Side-chain variants of a minibinder against Microvirga YflT

The target is the heat induced stress protein YflT from Microvirga, possibly a single domain of it.

Target sequence: MTKTVTSLFHSVRHAETAARRLEQAGIPKHEIDIWSEPINLAPLLEDGGVSRADAHAYAEGVMRGGSVIIVSCANDKVAEVVRILDDEGVLDLDEQQASWRSEGWEGPEAERPERESHGRFRIQTREDRPDDRPGDWTLHE

The site spans strands, helices and loops, mixing nonpolar target side chains such as Trp35, Pro43, Leu44 and Pro134 with the acidic Asp33, Glu37 and Asp47. The binder has 71 residues and three helices.

Starting binder sequence: SDEEAQRANDRLFKAYYRLFKAGREDPEEIYRRMERDAERFLRRFPSAYARQLAEFMVRFFREKLERILAQ

Backbone model:
């Protein structure tokens, strides 16, 4: 079973350092994506099962100069992945989101924020839908 | 409209992201297919904004292909 671990870093340099450690720990390079631009990020994260509120918070973090790492790995690697990301200074998305809202950010609200506080990571089961094809996108006017 | 372009590009980007991550097809063929779809997208949405979306998508998946091939 494959998991996807999503996390926010203060800068691309922090994310790149974390990515190098993940590679050294055996995570293939192509299973590590760094996002330093917000384009497509929120809808991609939502598609992977991240809540709408969190997906938009991750995109806001990137707009503010941060970087998001998305790591795919086997379930039994998740603890090691989380340890490496944590060691490299992953930010607490709940704390960041709260801070931005106190400054006036109006991103989507969590449906049940008290129940859904996840802190530093969002961990999802990767959907295995190999027959999803982009072919009909042109038929939606 | 740029809203329609955004929604179409989101669908297109997500689909190719899934295809690359699934690892079940030749990634070079996935990339060539993505390039053809980017061209079709720009014919449907000829705006400067839509071009920005397509250029990001092509850059993103070219980099992903290169990482896969470098393994």
């Amino acid at each position: 079973m494959t998991k996807t671990v999503t996390s926010l870093f203060h800068s691309v340099r922090h994310a790149e350092t974390a990515a190098r450690r993940l590679e050294q720990a055996g995570i293939p390079k192509h299973e590590i994506d760094i996002w330093s631009e917000p384009i497509n990020l929120a809808p991609l994260l939502e598609d992977g099962g991240v809540s709408r509120a969190d997906a938009h918070a991750y995109a806001e973090g990137v707009m503010r100069g941060g970087s998001v790492i998305i790591v795919s790995c086997a379930n039994d690697k998740v603890a090691e992945v989380v340890r490496i990301l944590d060691d490299e200074g992953v930010l607490d998305l709940d704390e960041q989101q709260a801070s931005w809202r106190s400054e006036g950010w109006e991103g989507p609200e969590a449906e049940r924020p008290e129940r859904e506080s996840h802190g530093r990571f969002r961990i999802q089961t990767r959907e295995d839908r190999p027959d999803d094809r982009p072919g009909d996108w042109t038929l939606h006017e | 409209s740029d809203e329609e372009a955004q929604r179409a590009n989101d669908r297109l980007f997500k689909a190719y992201y899934r295809l690359f991550k699934a690892g079940r097809e030749d990634p070079e063929e996935i990339y060539r297919r993505m390039e053809r779809d980017a061209e079709r997208f720009l014919r449907r949405f000829p705006s400067a904004y839509a071009r920005q979306l397509a250029e990001f998508m092509v850059r993103f998946f070219r980099e992903k292909l290169e990482r896969i091939l470098a393994q």

All structures and binding outcomes come from computed models of the complex, not from measurement. Each candidate is compared with the template, the best design so far. Residues belong to the binder unless assigned to the target.

(1) The Phe60→Leu/Gln71→Met candidate, set against the starting template, is predicted to be a far weaker binder. In the template, Phe60 in helix 3 rests against target Trp35, and the terminal Gln71 against target His30. The candidate cannot be placed reliably, so its contacts are unknown. Loss of aromatic packing is a plausible cause, although the swaps are not separated.

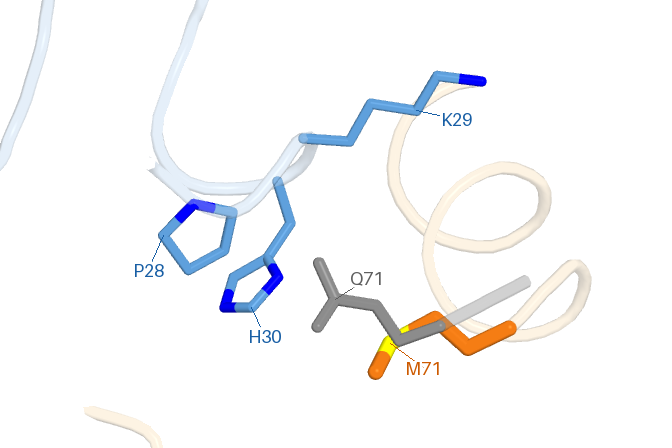
Gln71→Met is overlaid on the template's pose near target Pro28, Lys29 and His30, with the old side chain gray, the new one orange and target residues blue. In every panel, a dashed line is a polar contact in that particular model; the discussion ignores those that don't recur across predictions.

(2) Per the model, binding after Asn9→Phe/Arg44→Met moves upward. Position 9 in helix 1 trades a hydrogen bond to target Asn40 for packing against it. In helix 2, Arg44 only grazes target Glu141, whereas Met44 lies against target Trp137 and Thr138. The added nonpolar contact may help, as may a new salt bridge from Lys14 to target Asp47. This candidate becomes the template.

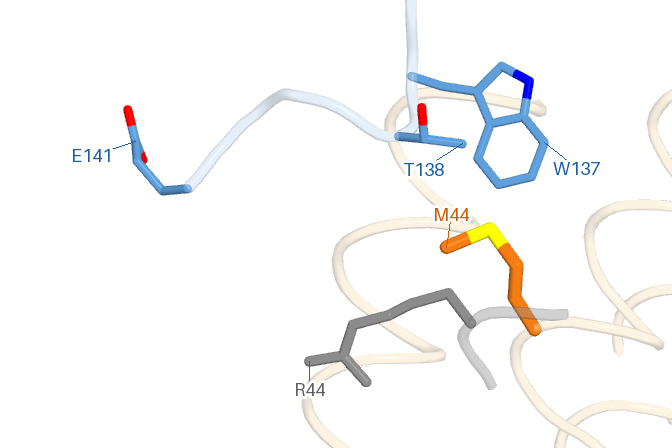
Arg44→Met is shown with target Trp137, Thr138 and Glu141.

(3) With Lys14→Ile/Lys21→Ala, the modelled complex seems far more tightly bound. Position 14 in helix 1 gives up its salt bridge to target Asp47 and instead fits against target Pro43, Leu44 and Asp47. Further along the helix, Lys21 pairs with target Asp33 and hydrogen-bonds to target Ser72 and the Glu31 backbone, but lies near the positive target Arg126. Ala21 simply rests against that arginine. Better nonpolar packing, relief of repulsion or both may outweigh the lost polar bonds. Both swaps are carried forward.

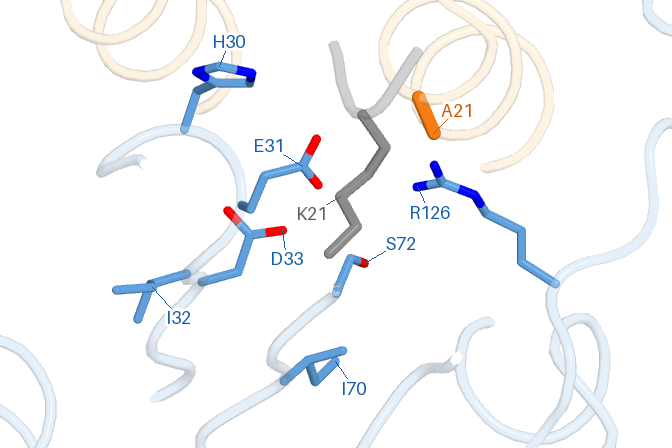
Lys21→Ala is shown with target residues including Glu31, Asp33, Ser72 and Arg126.

(4) Where Arg11→Ala/Arg40→Ala is made, predicted affinity is preserved. Arg11 in helix 1 contacts target Trp137 and His140 and pairs with target Glu141, while Arg40 in helix 2 also meets that tryptophan. The alanines lose nearly all of this, suggesting that these contacts contribute little. The template is retained.

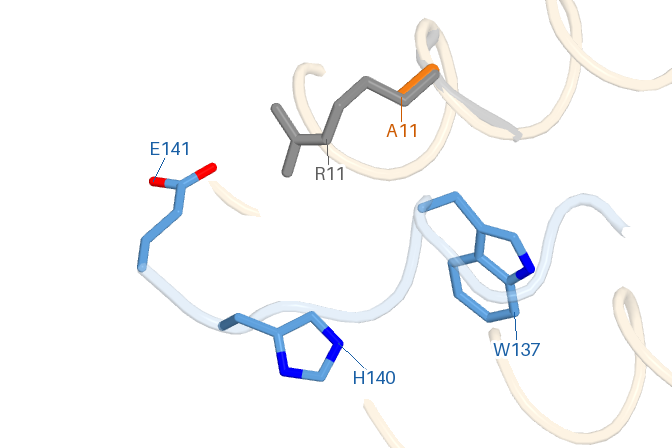
Arg11→Ala is shown with target Trp137, His140 and Glu141.

(5) With Ile14→Val/Lys64→Arg in place, the binder is predicted to underperform the template. Valine, one carbon smaller, still meets target Leu44 and Asp47 but no longer reaches target Pro43, and neighboring Phe13 loses contact with target Trp35. Arg64 in helix 3 keeps lysine's bonds to target Asp33 and the His30 backbone, so poorer packing around position 14 seems the likelier cause. Neither swap is kept.

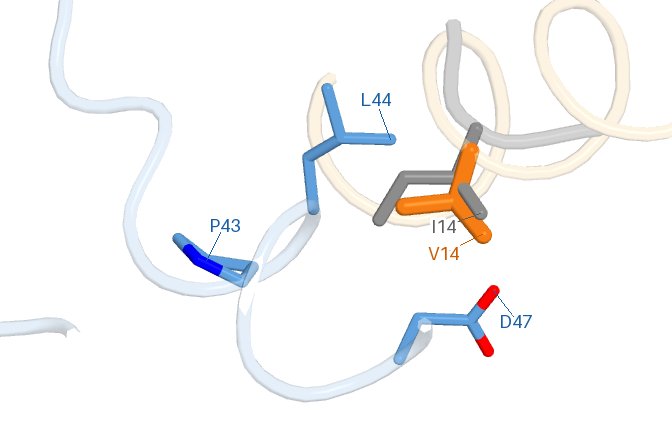
Ile14→Val is shown with target Pro43, Leu44 and Asp47.

(6) Leu12→Lys/Phe60→Arg produces far looser computed binding than the template. Leu12 in helix 1 sits against target Trp137, which lysine hardly reaches. Arg60 stays against target Trp35 and adds a hydrogen bond to the backbone of target Ile34. Both swaps put charge where nonpolar groups meet tryptophan, and the cost of shedding water may exceed any gain. The template stands.

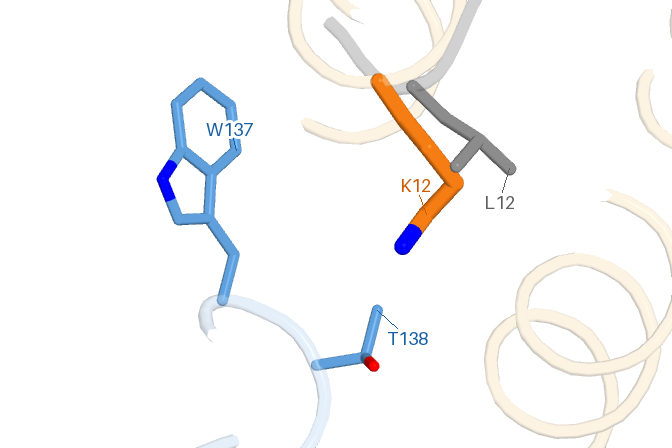
Leu12→Lys is shown with target Trp137 and Thr138.

(7) The Leu53→Phe/Phe60→Tyr candidate is predicted to be a much weaker binder than the template. In helix 3, Phe53 makes fuller contact with target Ile39, while Tyr60 remains on target Trp35 and hydrogen-bonds to target Asp33. Tyr17, however, loses its packing against that aspartate, and Arg67 its bond to the backbone of target Lys29. The added hydroxyl may disturb these neighbors. The candidate is set aside.

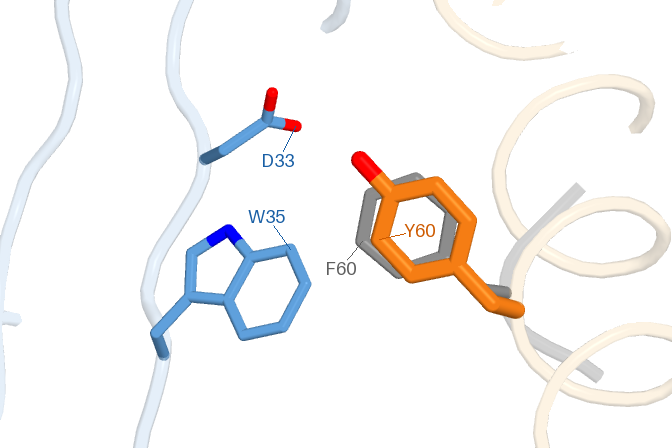
Phe60→Tyr is shown with target Asp33 and Trp35.

(8) Per the model, binding after Phe9→Asn/Met44→Arg moves upward. Asn9 recovers its hydrogen bond to target Asn40 and Asp10 forms another, while Arg44 gives up methionine's packing against target Trp137 and Thr138. These swaps undo those of candidate 2, yet both steps are favored. Their effect may depend on the intervening swaps at 14 and 21, but the contacts do not settle this. The candidate becomes the template.

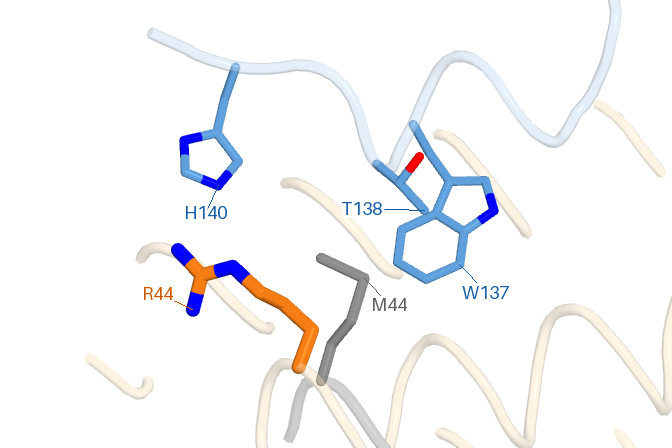
Met44→Arg is shown with target Trp137, Thr138 and His140.

(9) With Arg11→Gln/Arg24→His, the modelled complex seems about as tightly bound. Gln11 settles against target Trp137, which Arg11 only brushes in this template. In the loop after helix 1, His24 loses arginine's salt bridge to target Asp128. The two effects may be small or may cancel, and the template is unchanged.

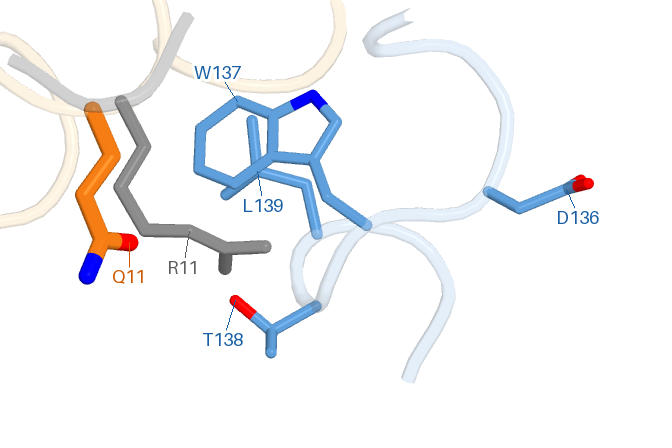
Arg11→Gln is shown with target Asp136, Trp137, Thr138 and Leu139.

(10) Where Arg11→Lys/Arg24→Gly is made, expected affinity holds level. Neither new residue keeps a consistent contact with the target. The bridge to target Asp128 is lost again, this time without added packing, which suggests that it is dispensable. Neither swap is adopted.

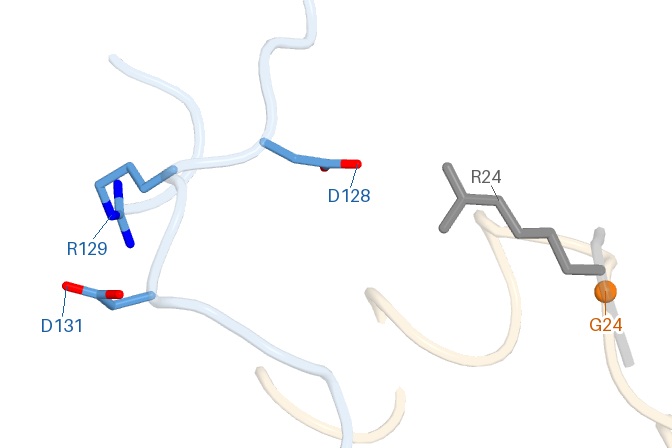
Arg24→Gly is shown with target Asp128, Arg129 and Asp131.

(11) With Asp37→Tyr/Phe60→Tyr in place, the binder underperforms the template in the prediction. Position 37 in helix 2 shifts from target Trp137 to target Pro134 and Gly135. Tyr60 still meets target Trp35, but Tyr17 again loses its packing against target Asp33, and Arg67 its bonds to the backbone of target Lys29 and Ile32. The resemblance to candidate 7 implicates Tyr60 without isolating it. The template stands.

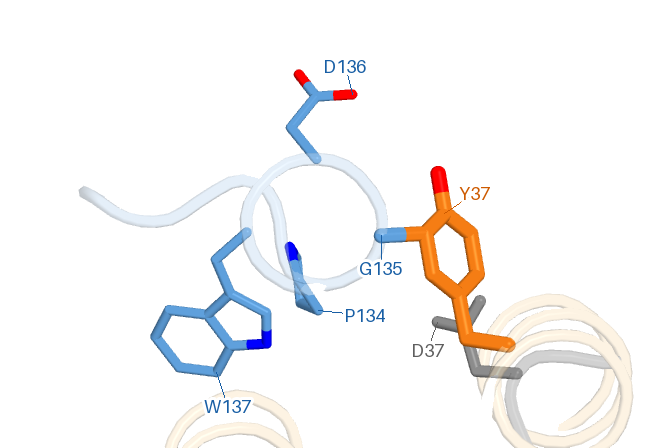
Asp37→Tyr is shown with target Pro134, Gly135, Asp136 and Trp137.

(12) Ala8→Val/Ile14→Phe produces far looser predicted binding. In the template, Ala8 in helix 1 skims target Trp137, and Ile14 fits against target Pro43, Leu44 and Asp47. No dependable arrangement emerges for the candidate. A phenyl ring may be too bulky at position 14, though valine, a poorer helix former than alanine, could also contribute. Both swaps are dropped.

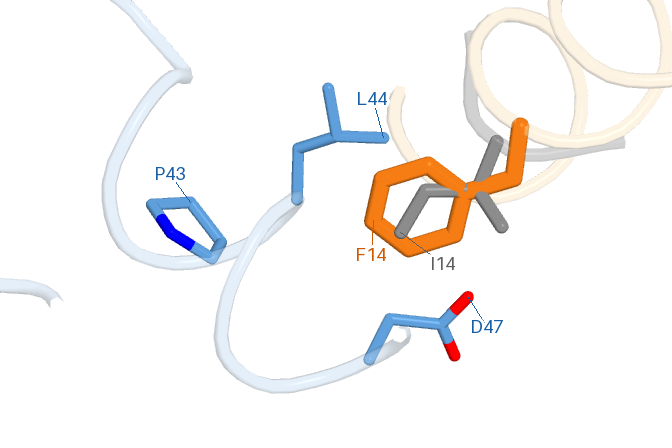
Ile14→Phe is shown with target Pro43, Leu44 and Asp47.

(13) The Arg40→Ala/Gln71→Asn candidate is computed to be a roughly equivalent binder. Ala40 loses contact with target Trp137, and the shorter Asn71 loses glutamine's hydrogen bond to target His30. Neither interaction appears essential, and the template is retained.

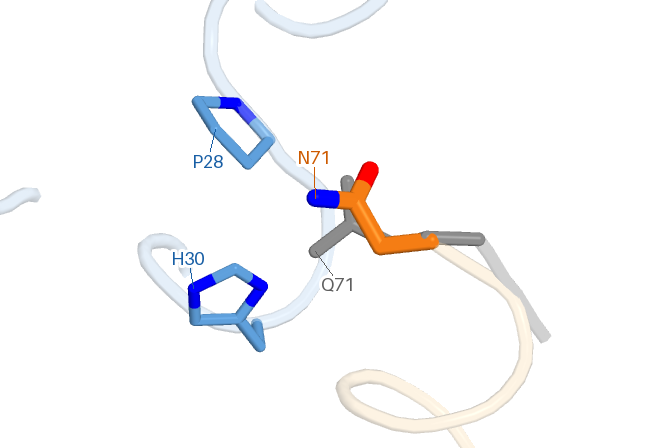
Gln71→Asn is shown with target Pro28 and His30.

(14) Per the model, binding after Arg44→Phe/Leu53→Tyr moves neither up nor down. Phe44 reaches target Glu141, where arginine has no stable partner, and Tyr53 lies against target Ile39, which leucine only grazes. Extra aromatic contact at these positions apparently adds little, and neither swap is kept.

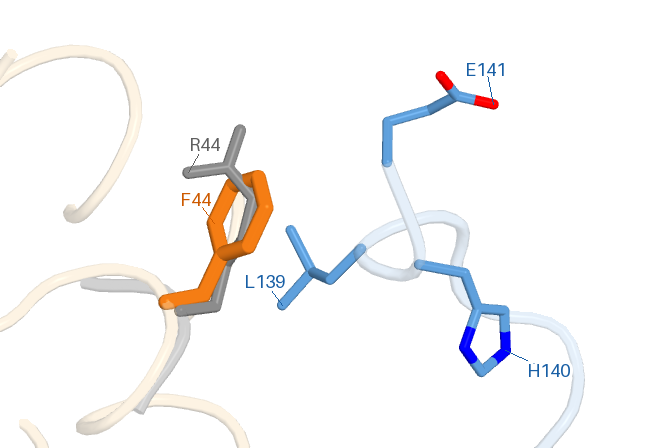
Arg44→Phe is shown with target Leu139, His140 and Glu141.

(15) With Arg18→Glu/Leu53→Ala, the predicted complex seems just as tightly bound. Arg18 in helix 1 pairs with target Asp47 but sits near target Arg129. Glutamate loses both the bridge and that repulsion, and faces a like charge in target Asp47 instead. Ala53, like leucine, scarcely meets target Ile39. The contacts do not fully explain why the charge reversal is tolerated. The template is unchanged.

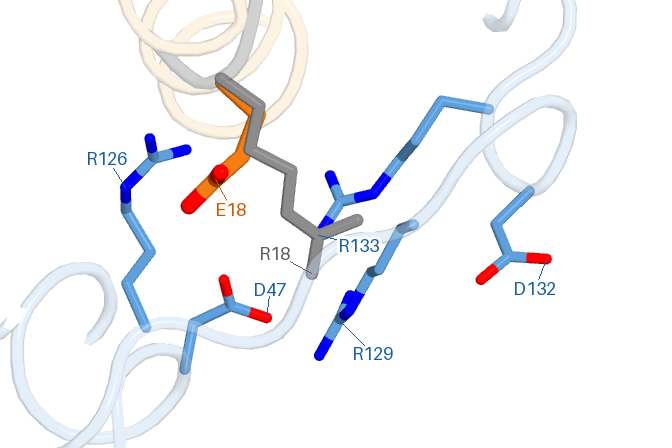
Arg18→Glu is shown with target residues including Asp47, Arg129 and Asp132.

(16) Where Asp37→His/Arg40→His is made, computed affinity is maintained. His37 keeps aspartate's contact with target Trp137, while position 40 leaves that ring to touch and hydrogen-bond to target Glu141. This face of helix 2 seems to accept different polar side chains. The template stays.

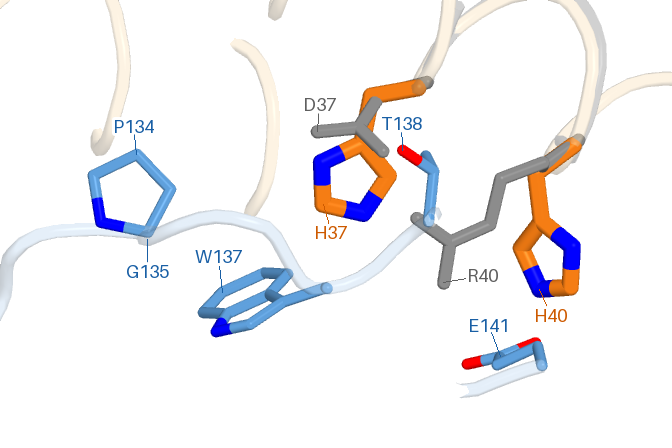
Asp37→His/Arg40→His is shown with target residues including Pro134, Trp137 and Glu141.

(17) With Arg18→Lys/Arg24→Glu in place, the binder is expected to match the template. Lys18 keeps the bridge to target Asp47 without approaching target Arg129, and Glu24 loses the bridge to target Asp128. Together with earlier candidates, this suggests little charge preference at either position. Neither swap is adopted.

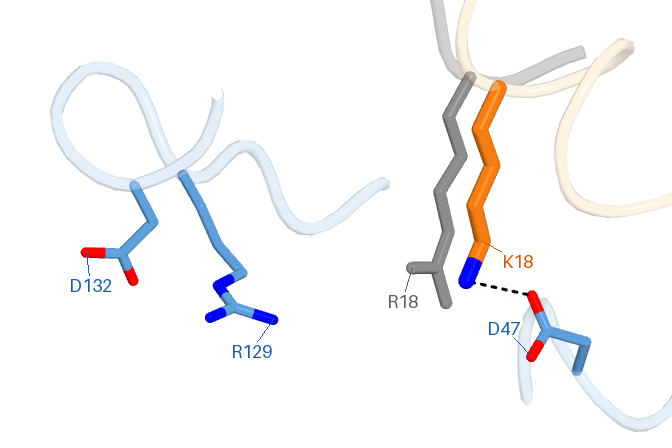
Arg18→Lys is shown with target Asp47, Arg129 and Asp132.

(18) Leu12→Tyr/Tyr16→Ile produces equivalent modelled binding. Both helix 1 positions still lie against target Pro134, although position 12 loses target Trp137. New salt bridges from Arg11 to target Glu141 and from Arg40 to target Asp136 may compensate. The proline appears to accept aromatic or aliphatic partners, and the template is retained.

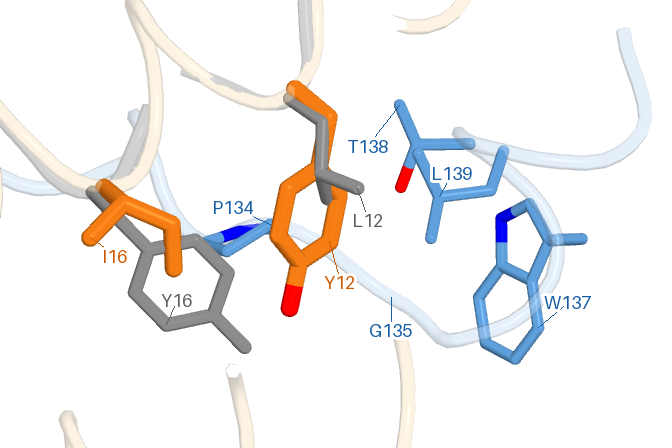
Leu12→Tyr/Tyr16→Ile is shown with target residues including Pro134, Gly135 and Trp137.

The best design overall is candidate 8, which is predicted to bind far more tightly than the starting binder. Because positions 9 and 44 return to their original residues, it differs from the start only by Lys14→Ile/Lys21→Ala.

Final binder sequence: SDEEAQRANDRLFIAYYRLFAAGREDPEEIYRRMERDAERFLRRFPSAYARQLAEFMVRFFREKLERILAQ

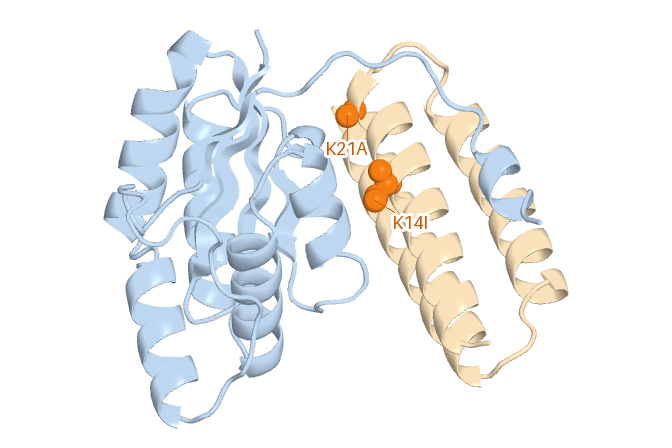
The final complex is shown with the target pale blue, the binder pale orange and the changed side chains, Ile14 and Ala21, as orange spheres.

The predictions favor an interface carried mainly by helices 1 and 3. They prefer a medium-sized nonpolar side chain, isoleucine, at position 14 against target Pro43 and Leu44, together with a small, uncharged residue at 21 beside target Arg126. They also favor phenylalanine at 60 against target Trp35, and sizeable uncharged residues at 12 and 16 against target Pro134. Since all swaps come in pairs, each single-position preference is an inference.

In the final model, Phe13 and Phe56 also contact target Trp35, Asn9 and Asp10 hydrogen-bond to target Asn40, and Tyr17, Lys64 and Arg67 supply polar partners for target Asp33, although most of these positions are never varied. Positions 11, 18, 24 and 40 tolerate varied side chains, and extra bulk at 44 and 53 together brings no predicted gain. The predictions argue against restoring the lysine pair at 14 and 21, shrinking or enlarging Ile14, placing lysine at 12, and replacing Phe60 with leucine, arginine or even tyrosine.